# Designing a binder for a chemoreceptor zinc-binding domain

Our target today is a chemoreceptor zinc-binding domain-containing protein from Pseudomonadota. The structures and outcomes I describe are all computed, never measured, so an experiment could disagree with any of them.

Target sequence: MVDNNPSDATHTVESLELAQSVWQQSSVILWNLQLYASLVIEQTELYKQQLKRKSLKATAKSRSGFVSFLEWADQYAAHIAQYHDLLNSDACSYRISLDMYKQLRHALVVQVVSDTRRMQAAANQLSTITGNNFLLNRWVTELIKLIRLDFAQQYH

Starting binder sequence: MSSVRRILELLRSGASSEEIIAAIKAFIIRMGERLARNPELRPEALEIVKEAARILRRIELDAAEGKRPDVRYYERRLLKRFGPKVFDLDDD

Backbone model:
Amino acid sequence: MVDNNPSDATHTVESLELAQSVWQQSSVILWNLQLYASLVIEQTELYKQQLKRKSLKATAKSRSGFVSFLEWADQYAAHIAQYHDLLNSDACSYRISLDMYKQLRHALVVQVVSDTRRMQAAANQLSTITGNNFLLNRWVTELIKLIRLDFAQQYH
Amino acid sequence: MSSVRRILELLRSGASSEEIIAAIKAFIIRMGERLARNPELRPEALEIVKEAARILRRIELDAAEGKRPDVRYYERRLLKRFGPKVFDLDDD
Repeated sequence: MVDNNPSDATHTVESLELAQSVWQQSSVILWNLQLYASLVIEQTELYKQQLKRKSLKATAKSRSGFVSFLEWADQYAAHIAQYHDLLNSDACSYRISLDMYKQLRHALVVQVVSDTRRMQAAANQLSTITGNNFLLNRWVTELIKLIRLDFAQQYH
Repeated sequence: MSSVRRILELLRSGASSEEIIAAIKAFIIRMGERLARNPELRPEALEIVKEAARILRRIELDAAEGKRPDVRYYERRLLKRFGPKVFDLDDD
């Protein structure tokens, strides 16, 4: 560490333990993002199977009466918010290195890009079957917009 | 309250589909948090989460058609699939 601060003598051990703690918190959140994206995608597969076996009208009512995919999408958005809380914490704002901070932001971008590609692909397949205006496809699109707005605010 | 024991209790007591659905959702969320913190548990416990999600989908579909969960079917499925190993995950 290149530093003129007299308190540098104790920071090396504390900095390593802090970095490990922050990476662990990051890993927990990123894993949950992947899980909830997978659950949203599974709801798409369930709906596709229903359309294949039953009328579109009955299936549409069934999905409008259940909010399980909305619950999983809400969990995804909540974990995005939790990750931003981590990035804005005192630990990430003032105590870890700039390179580590950039790595943490990059890890979120990588996870989100992968998840949104998967969710959008599933929503597009279902939209092809339903002809459009399927609630899940609309929700995934809105989630992607919210994620992009969050990233824009972060880069100002 | 977000455990396999809780789900079994609700099934046995004749709880509403809404209560059972809520309990299964809570179990999935809690297991997601545990698997995130405990990577060594992921292969076995992830299979349990996937099965819970499949049960959830079936109960949601049946409820939309006014059908009640088949208590004996789901009780046997949960006990056979999730027996003592699931309870180990719940009691941490």

The starting binder is a small helical protein, and it meets the target with its second and third helices. On helix 2, Lys25, Ile28 and Ile29 lie against target Trp72, while Leu35 and Ala36 sit on target Trp31. On helix 3, Arg42 also reaches Trp31, Arg57 rests on target Leu46, Glu60 hydrogen-bonds to target Ser68, Leu61 covers target Gln50, and Glu65 forms a salt bridge with target Lys54. We change this protein step by step, always working from the best version so far, the parent sequence.

## 1. Lysine 50 to arginine

The first mutation is lysine 50 to arginine, on helix 3. The lysine has no steady contact with the target. Should the binder carry arginine 50, its predicted affinity for the target will fall sharply, so the parent sequence stays. The model finds no placement it trusts for this mutant. Both side chains are positive, and the contacts don't explain the result.

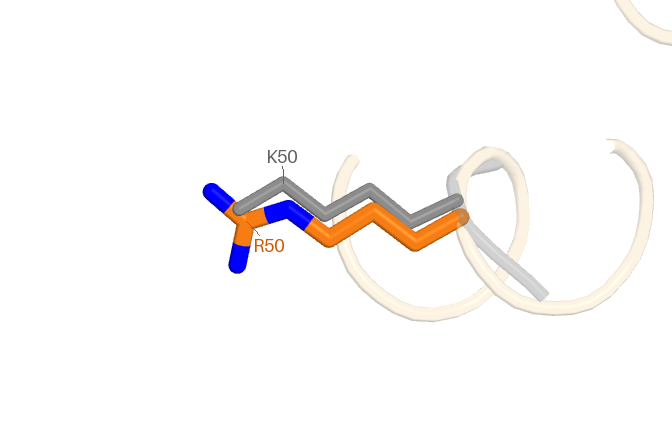
Lysine 50 to arginine, laid onto the earlier pose, with the old side chain gray and the new one orange; no target residue (blue) is close enough to be drawn. Dashes in these pictures mark polar contacts in a single prediction; the discussion ignores those that don't recur across predictions.

## 2. Lysine 25 to serine, arginine 30 to glutamate

Now two mutations on helix 2: lysine 25 to serine and arginine 30 to glutamate. Lys25 lies against target Ser68 and Trp72; Arg30 touches nothing steadily. The double mutant shows reduced predicted binding, and the parent sequence is kept. Its docked position is uncertain. Serine is much shorter than lysine, which may cost the contact with Trp72, but we can't separate the two mutations here.

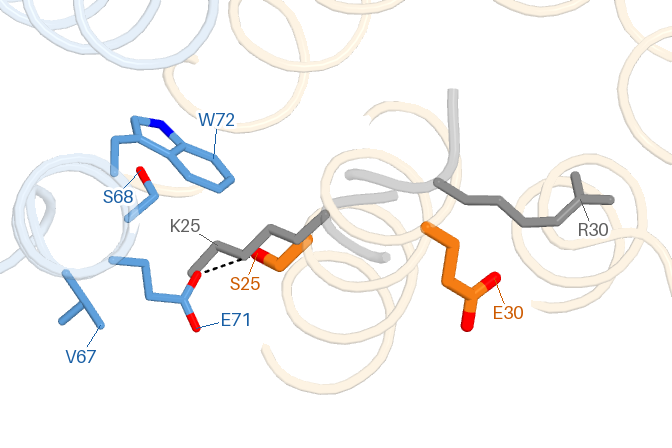
Lysine 25 to serine and arginine 30 to glutamate, near target Val67, Ser68, Glu71 and Trp72.

## 3. Glutamate 60 to tyrosine

On helix 3, we take glutamate 60 to tyrosine. The glutamate hydrogen-bonds to target Ser68. With tyrosine 60, the binder is expected to bind far less tightly, and we return to the parent sequence. No reliable pose emerges. A likely reason is that a bulky ring replaces a compact acid that was already well paired with a serine.

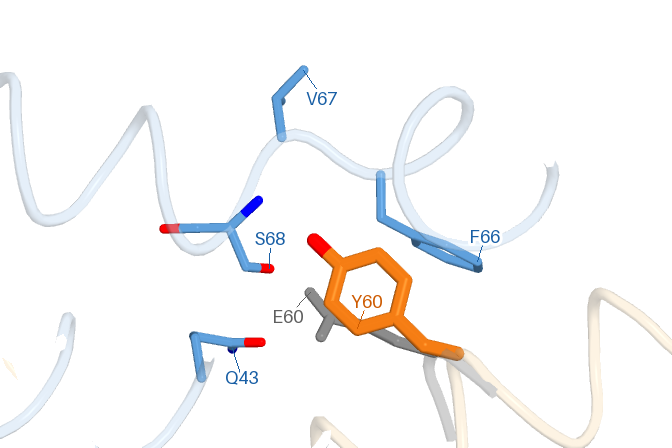
Glutamate 60 to tyrosine, laid onto the earlier pose, near target Gln43, Phe66, Val67 and Ser68.

## 4. Leucine 61 to serine

Next door is leucine 61, which we change to serine. The leucine covers target Gln50. Following this mutation, the binder is predicted to bind the target more weakly, so leucine stays in the parent sequence. The mutant's placement can't be trusted. Serine is smaller and polar, and probably gives up greasy surface that leucine offers.

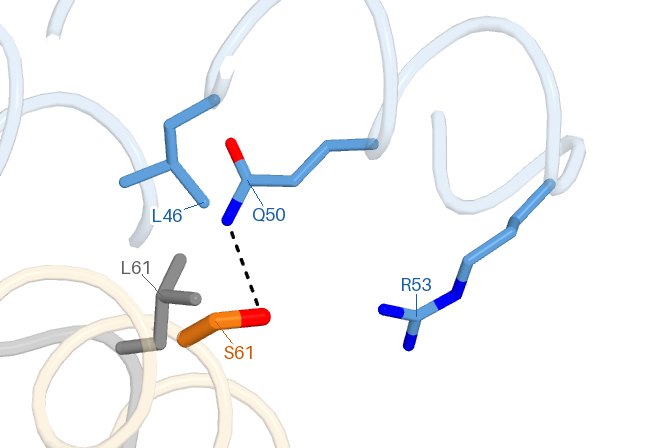
Leucine 61 to serine, near target Leu46, Gln50 and Arg53.

## 5. Alanine 36 to lysine

Back on helix 2, the mutation is alanine 36 to lysine. The alanine nestles against target Val28 and Trp31. Should the binder carry lysine 36, its affinity is predicted to fall steeply, and the parent sequence is unchanged. The model can't place this mutant with confidence. A long, charged chain seems a poor match for a spot where a small, nonpolar one meets valine and tryptophan.

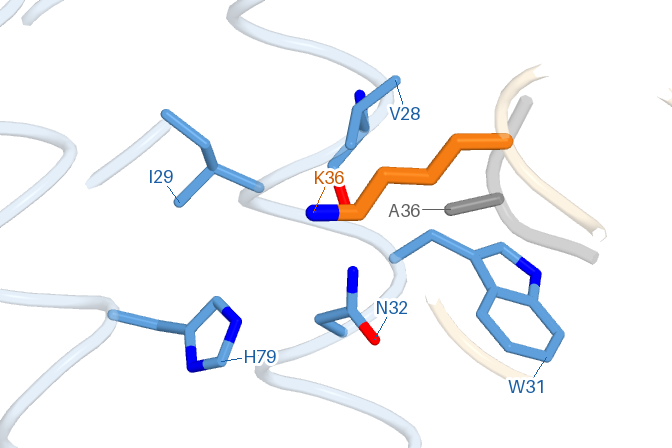
Alanine 36 to lysine, laid onto the earlier pose, near target Val28, Ile29, Trp31, Asn32 and His79.

## 6. Glycine 32 to valine, glutamate 65 to leucine

This mutant has two mutations, glycine 32 to valine on helix 2 and glutamate 65 to leucine on helix 3. Gly32 only grazes target Trp31, Asn32 and Leu35, while Glu65 holds a salt bridge with target Lys54. The pair shows much reduced predicted binding, so neither is carried forward. The pose is unreliable. Leucine can't keep the salt bridge and valine adds bulk; either could contribute, and this mutant can't tell us which.

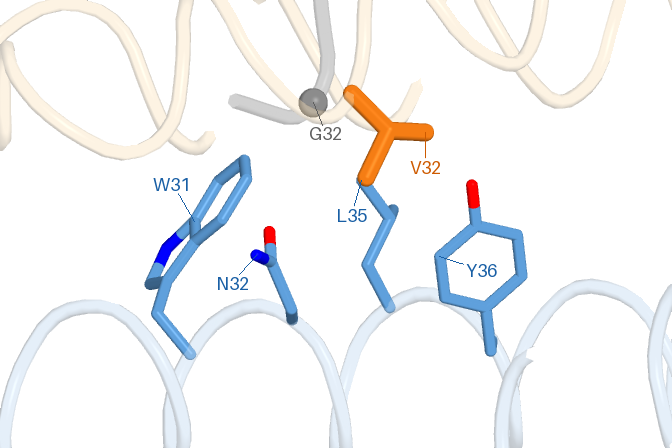
Glycine 32 to valine, from the double mutant, near target Trp31, Asn32, Leu35 and Tyr36.

## 7. Lysine 25 to serine

Here lysine 25 to serine comes alone, without the change at Arg30. As before, the lysine rests on target Ser68 and Trp72. With serine 25, the binder is expected to bind less tightly, and the parent sequence keeps its lysine. Again, no dependable pose appears. So this mutation is unfavorable by itself, plausibly because serine is too short to replace lysine's contacts.

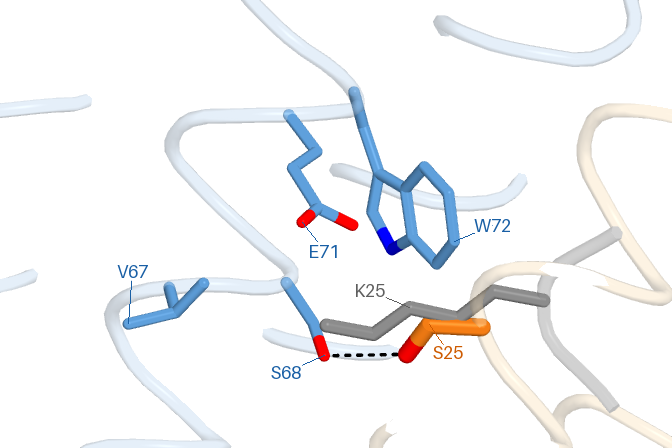
Lysine 25 to serine alone, near target Val67, Ser68, Glu71 and Trp72.

## 8. Arginine 57 to glycine

On helix 3, arginine 57 becomes glycine. The arginine lies on target Leu46. Following this mutation, the binder is predicted to bind the target more strongly, and glycine 57 enters the parent sequence. Gly57 now just brushes Leu46. Elsewhere, Lys50 reaches target Glu42, and Leu61 moves from Gln50 to target Leu56, though Lys25 loses Trp72. Perhaps removing a large charged chain beside a leucine lets the helix settle better.

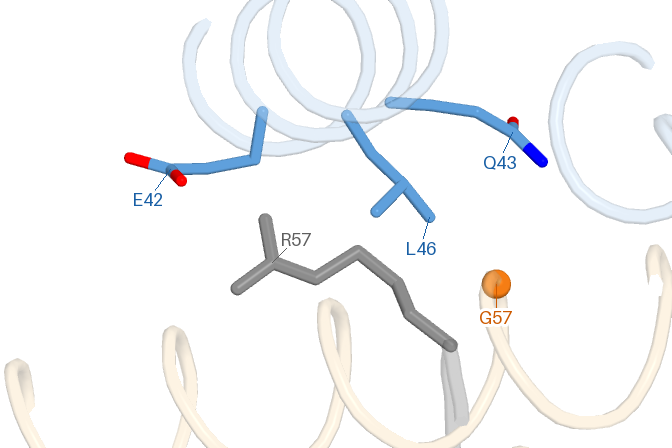
Arginine 57 to glycine, near target Glu42, Gln43 and Leu46.

## 9. Arginine 37 to glutamate

Now a charge reversal at the end of helix 2: arginine 37 to glutamate. The arginine has only slight contact with target Val28. Should the binder carry glutamate 37, its predicted affinity will fall, so the parent sequence stands. Glu37 touches nothing steadily. Arg42 gains a hydrogen bond to target Ser27, and Leu46 and Val49 reach target Leu35, but Ala36 loses Trp31 and Leu61 loses Leu56. These mixed shifts don't settle the cause.

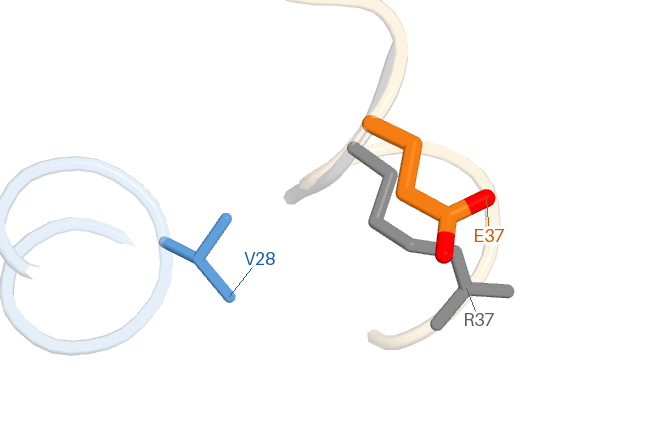
Arginine 37 to glutamate, near target Val28.

## 10. Isoleucine 28 to tryptophan

In the middle of helix 2, we try isoleucine 28 to tryptophan. The isoleucine sits against target Trp72. The tryptophan 28 mutant shows much reduced predicted binding, and isoleucine remains in the parent sequence. The model offers no pose worth trusting. Both residues are hydrophobic, so size is the likelier problem: the larger ring system may not fit.

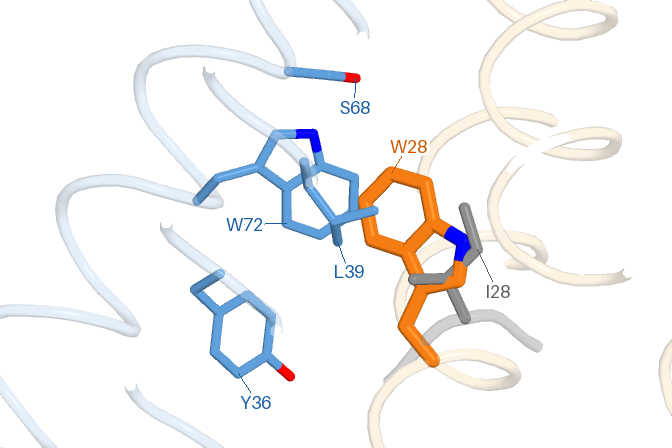
Isoleucine 28 to tryptophan, laid onto the earlier pose, near target Tyr36, Leu39, Ser68 and Trp72.

## 11. Lysine 50 to glutamate, glutamate 60 to phenylalanine

Two helix 3 mutations come together: lysine 50 to glutamate and glutamate 60 to phenylalanine. Lys50 lies along target Glu42; Glu60 contacts target Gly65 and hydrogen-bonds to Ser68, including its backbone. With both changes, the binder is expected to bind far less tightly, and the parent sequence is retained. The pose is not credible. Glutamate 50 would put like charges near each other, and phenylalanine can't make the side-chain hydrogen bonds; their shares remain unresolved.

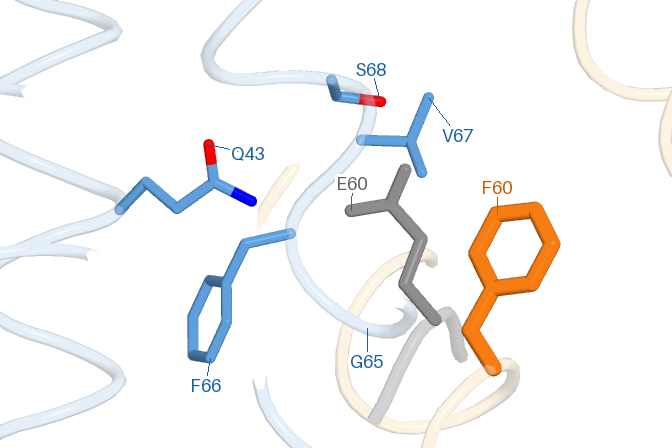
Glutamate 60 to phenylalanine, from the double mutant, laid onto the earlier pose, near target Gln43, Gly65, Phe66, Val67 and Ser68.

## 12. Glycine 32 to leucine

At glycine 32, the mutation is to leucine. The glycine lightly touches target Trp31, Asn32 and Leu35. Following this mutation, the binder is predicted to bind the target much more weakly, so the parent sequence keeps glycine. No firm placement results. The simplest inference is crowding, since leucine brings a sizeable side chain to a place that had none.

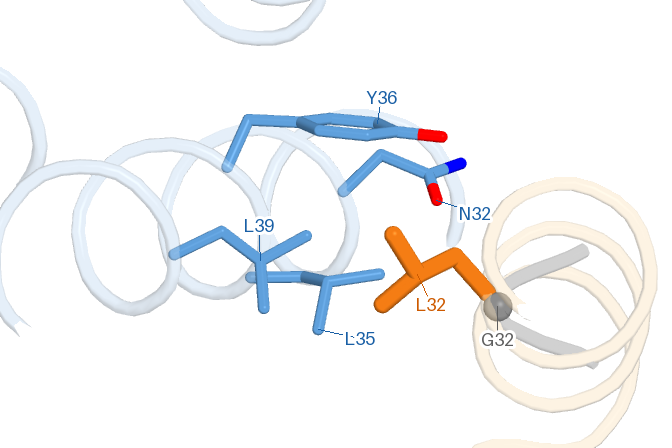
Glycine 32 to leucine, laid onto the earlier pose, near target Asn32, Leu35, Tyr36 and Leu39.

## 13. Lysine 25 to leucine, leucine 61 to glutamine

This mutant joins lysine 25 to leucine with leucine 61 to glutamine. Lys25 rests on target Ser68, and Leu61 on target Leu56 and Phe66. Should the binder carry both, its predicted affinity will fall sharply; neither mutation is kept. Leu25 now touches Ser68, Glu71 and Trp72, while Gln61 retains only Leu56. Losing a positive charge near Glu71 and placing a polar chain among greasy residues may both hurt, but the blame can't be divided.

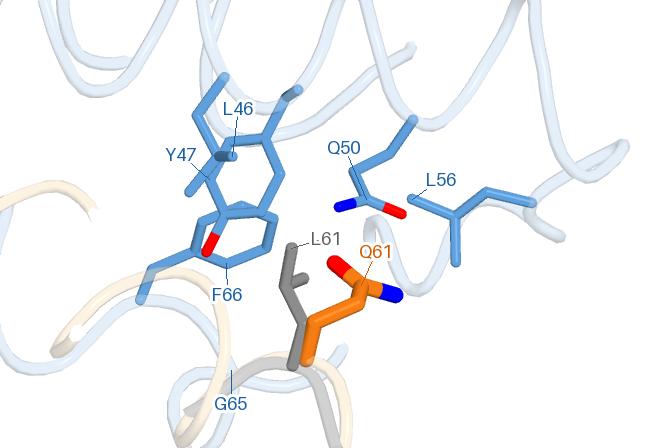
Leucine 61 to glutamine, from the double mutant, near target Leu46, Tyr47, Gln50, Leu56, Gly65 and Phe66.

## 14. Glycine 32 to valine

Now glycine 32 to valine stands alone. The glycine still makes only faint contact with target Trp31, Asn32 and Leu35. The valine 32 mutant shows reduced predicted binding, and the parent sequence holds. Yet valine does touch Asn32, Leu35 and target Tyr36, and Glu65 regains its salt bridge with Lys54, while Lys50 loses Glu42. Added contact isn't enough here, perhaps because the extra bulk strains the fit.

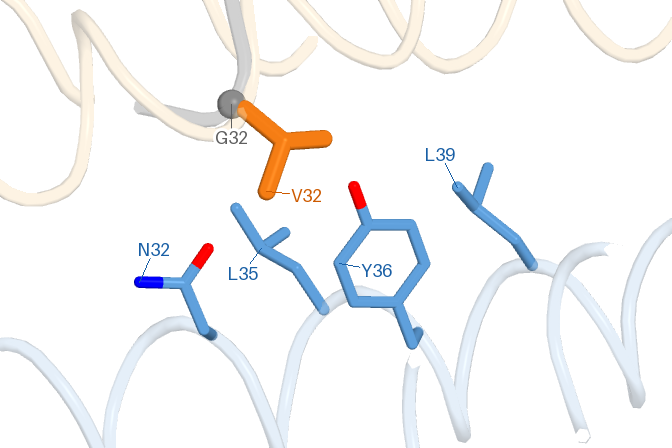
Glycine 32 to valine alone, near target Asn32, Leu35, Tyr36 and Leu39.

## 15. Lysine 50 to arginine, with glycine 57

We return to lysine 50 to arginine, this time in a parent sequence that has Gly57. The lysine lies along target Glu42. With arginine 50, the binder is expected to bind more tightly, and the mutation is carried forward. Oddly, Arg50 only skims Glu42 in this model. Leu61 moves from Leu56 back to Gln50, and Glu65 recovers its salt bridge with Lys54, which may help. The positive charge near Glu42 is preserved.

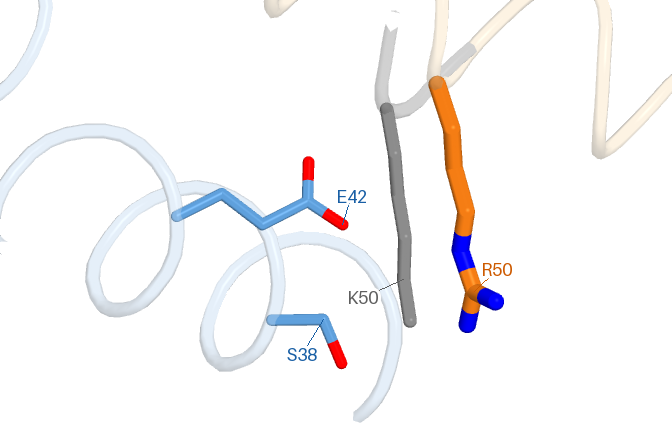
Lysine 50 to arginine in the glycine 57 background, near target Ser38 and Glu42.

## 16. Leucine 35 to alanine, leucine 79 to isoleucine

Two mutations again: leucine 35 to alanine on helix 2, and leucine 79 to isoleucine on helix 4. Leu35 sits on target Trp31; Leu79 has no steady target contact. Following these changes, the binder is predicted to bind the target more strongly, and both join the parent sequence. Ala35 still meets Trp31, and Ile79 remains clear of the target. Lys25 gains a salt bridge with Glu71 and contact with Trp72, and Ile28 reaches target Leu39, though Ala36 loses Trp31. The smaller alanine may allow a closer approach, but the gain belongs to the pair.

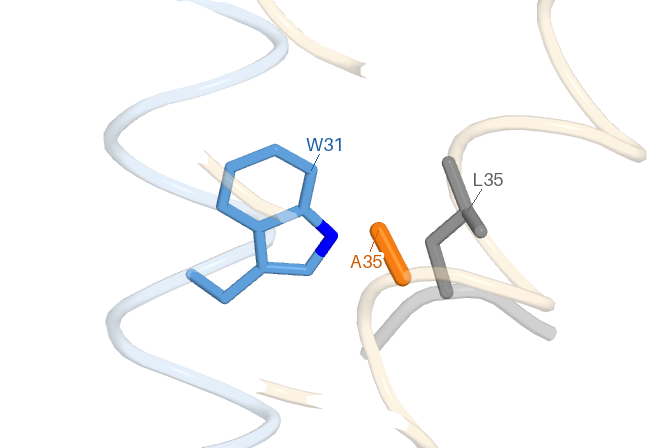
Leucine 35 to alanine, from the double mutant, near target Trp31.

## 17. Arginine 37 to glutamate, in the newer parent

Arginine 37 to glutamate comes back in the updated parent sequence, where the arginine has no steady target contact. Should the binder carry glutamate 37, its predicted affinity will hold about steady, so the parent sequence is left as it is. Glu37 makes no steady contact either. That fits a position lying outside the interface in this background.

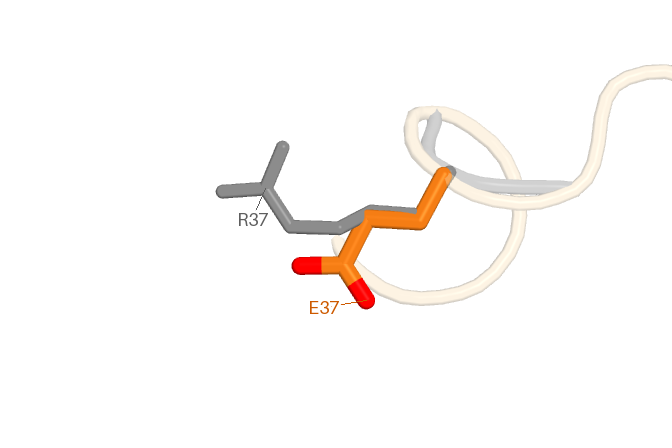
Arginine 37 to glutamate in the newer parent; no target residue is close enough to be drawn.

## 18. Glycine 57 to arginine, glutamate 65 to arginine

Finally, glycine 57 goes back to arginine, together with glutamate 65 to arginine. Gly57 skims target Gln43 and Leu46; Glu65 skims target Ser55 and Ala58. The double mutant shows much reduced predicted binding, and the parent sequence stays. Arg57 touches Leu46 and target Tyr47 and hydrogen-bonds to Tyr47 and Gln50, while Arg65 hydrogen-bonds to the backbone of Ser55. But Arg50 loses Glu42, Leu56 loses Trp72, and Glu60 loses Gly65. Those losses may outweigh the gains, though the two mutations can't be separated.

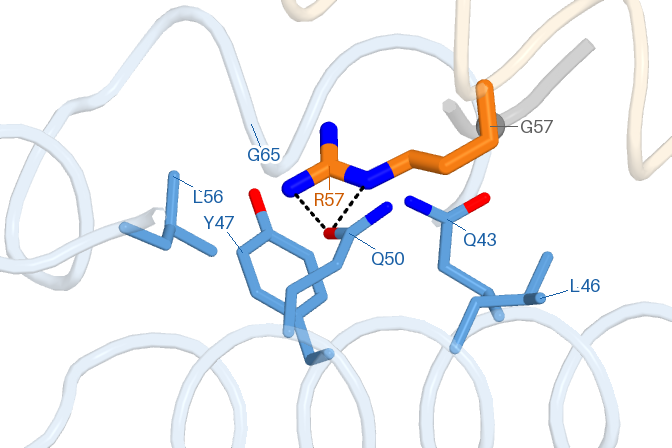
Glycine 57 to arginine, from the double mutant, near target Gln43, Leu46, Tyr47, Gln50, Leu56 and Gly65.

## The best design

The best design is therefore the parent sequence we have just kept, carrying Gly57, Arg50, Ala35 and Ile79. It is predicted to bind far more strongly than the starting binder, and its modelled interface is a confident one.

Final binder sequence: MSSVRRILELLRSGASSEEIIAAIKAFIIRMGERAARNPELRPEALEIVREAARILGRIELDAAEGKRPDVRYYERRLIKRFGPKVFDLDDD

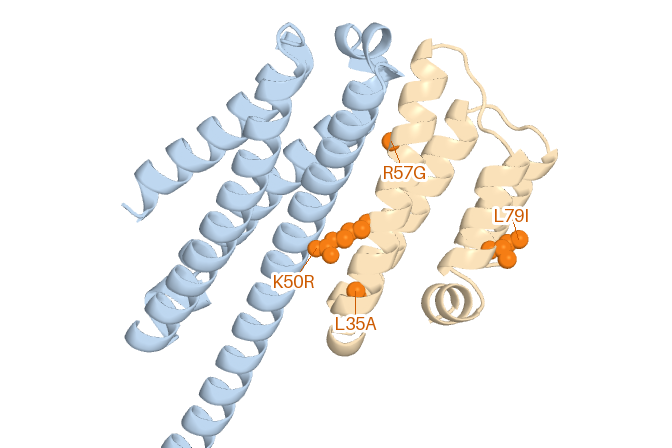
The whole final complex, with the target pale blue, the binder pale orange, and the side chains that differ from the start shown as orange spheres.

## What this target wants from a binder

The predictions favor two helices with different jobs. On helix 2, they favor lysine at 25, where it meets Ser68, Trp72 and Glu71; serine does worse even alone, and leucine fails in a pair. Position 28 wants a mid-sized hydrophobic residue such as isoleucine against Leu39 and Trp72, not tryptophan. Position 32 wants glycine, since valine and leucine each do worse alone. Near Trp31 and Val28, small residues suit positions 35 and 36, although alanine 35 was tested only alongside the change at 79.

On helix 3, glutamate at 60 is favored for its hydrogen bonds to Ser68, and aromatic replacements look poor. Leucine at 61 suits the mostly greasy patch around Tyr47, Leu56 and Gly65; serine is worse there. A positive residue at 50 suits Glu42, but arginine's benefit depends on the background: it appears with glycine 57, not with arginine 57. Glycine at 57 is favored over arginine, with the reverse change tested only in a pair. At 65, leucine and arginine appear only in poor double mutants, so keeping glutamate is the cautious choice.

What should we avoid? Mainly bulk where the helices sit close, and the assumption that more contacts mean tighter binding. Position 37 adds a last caution: the same mutation is predicted to hurt in one background and to make little difference in another.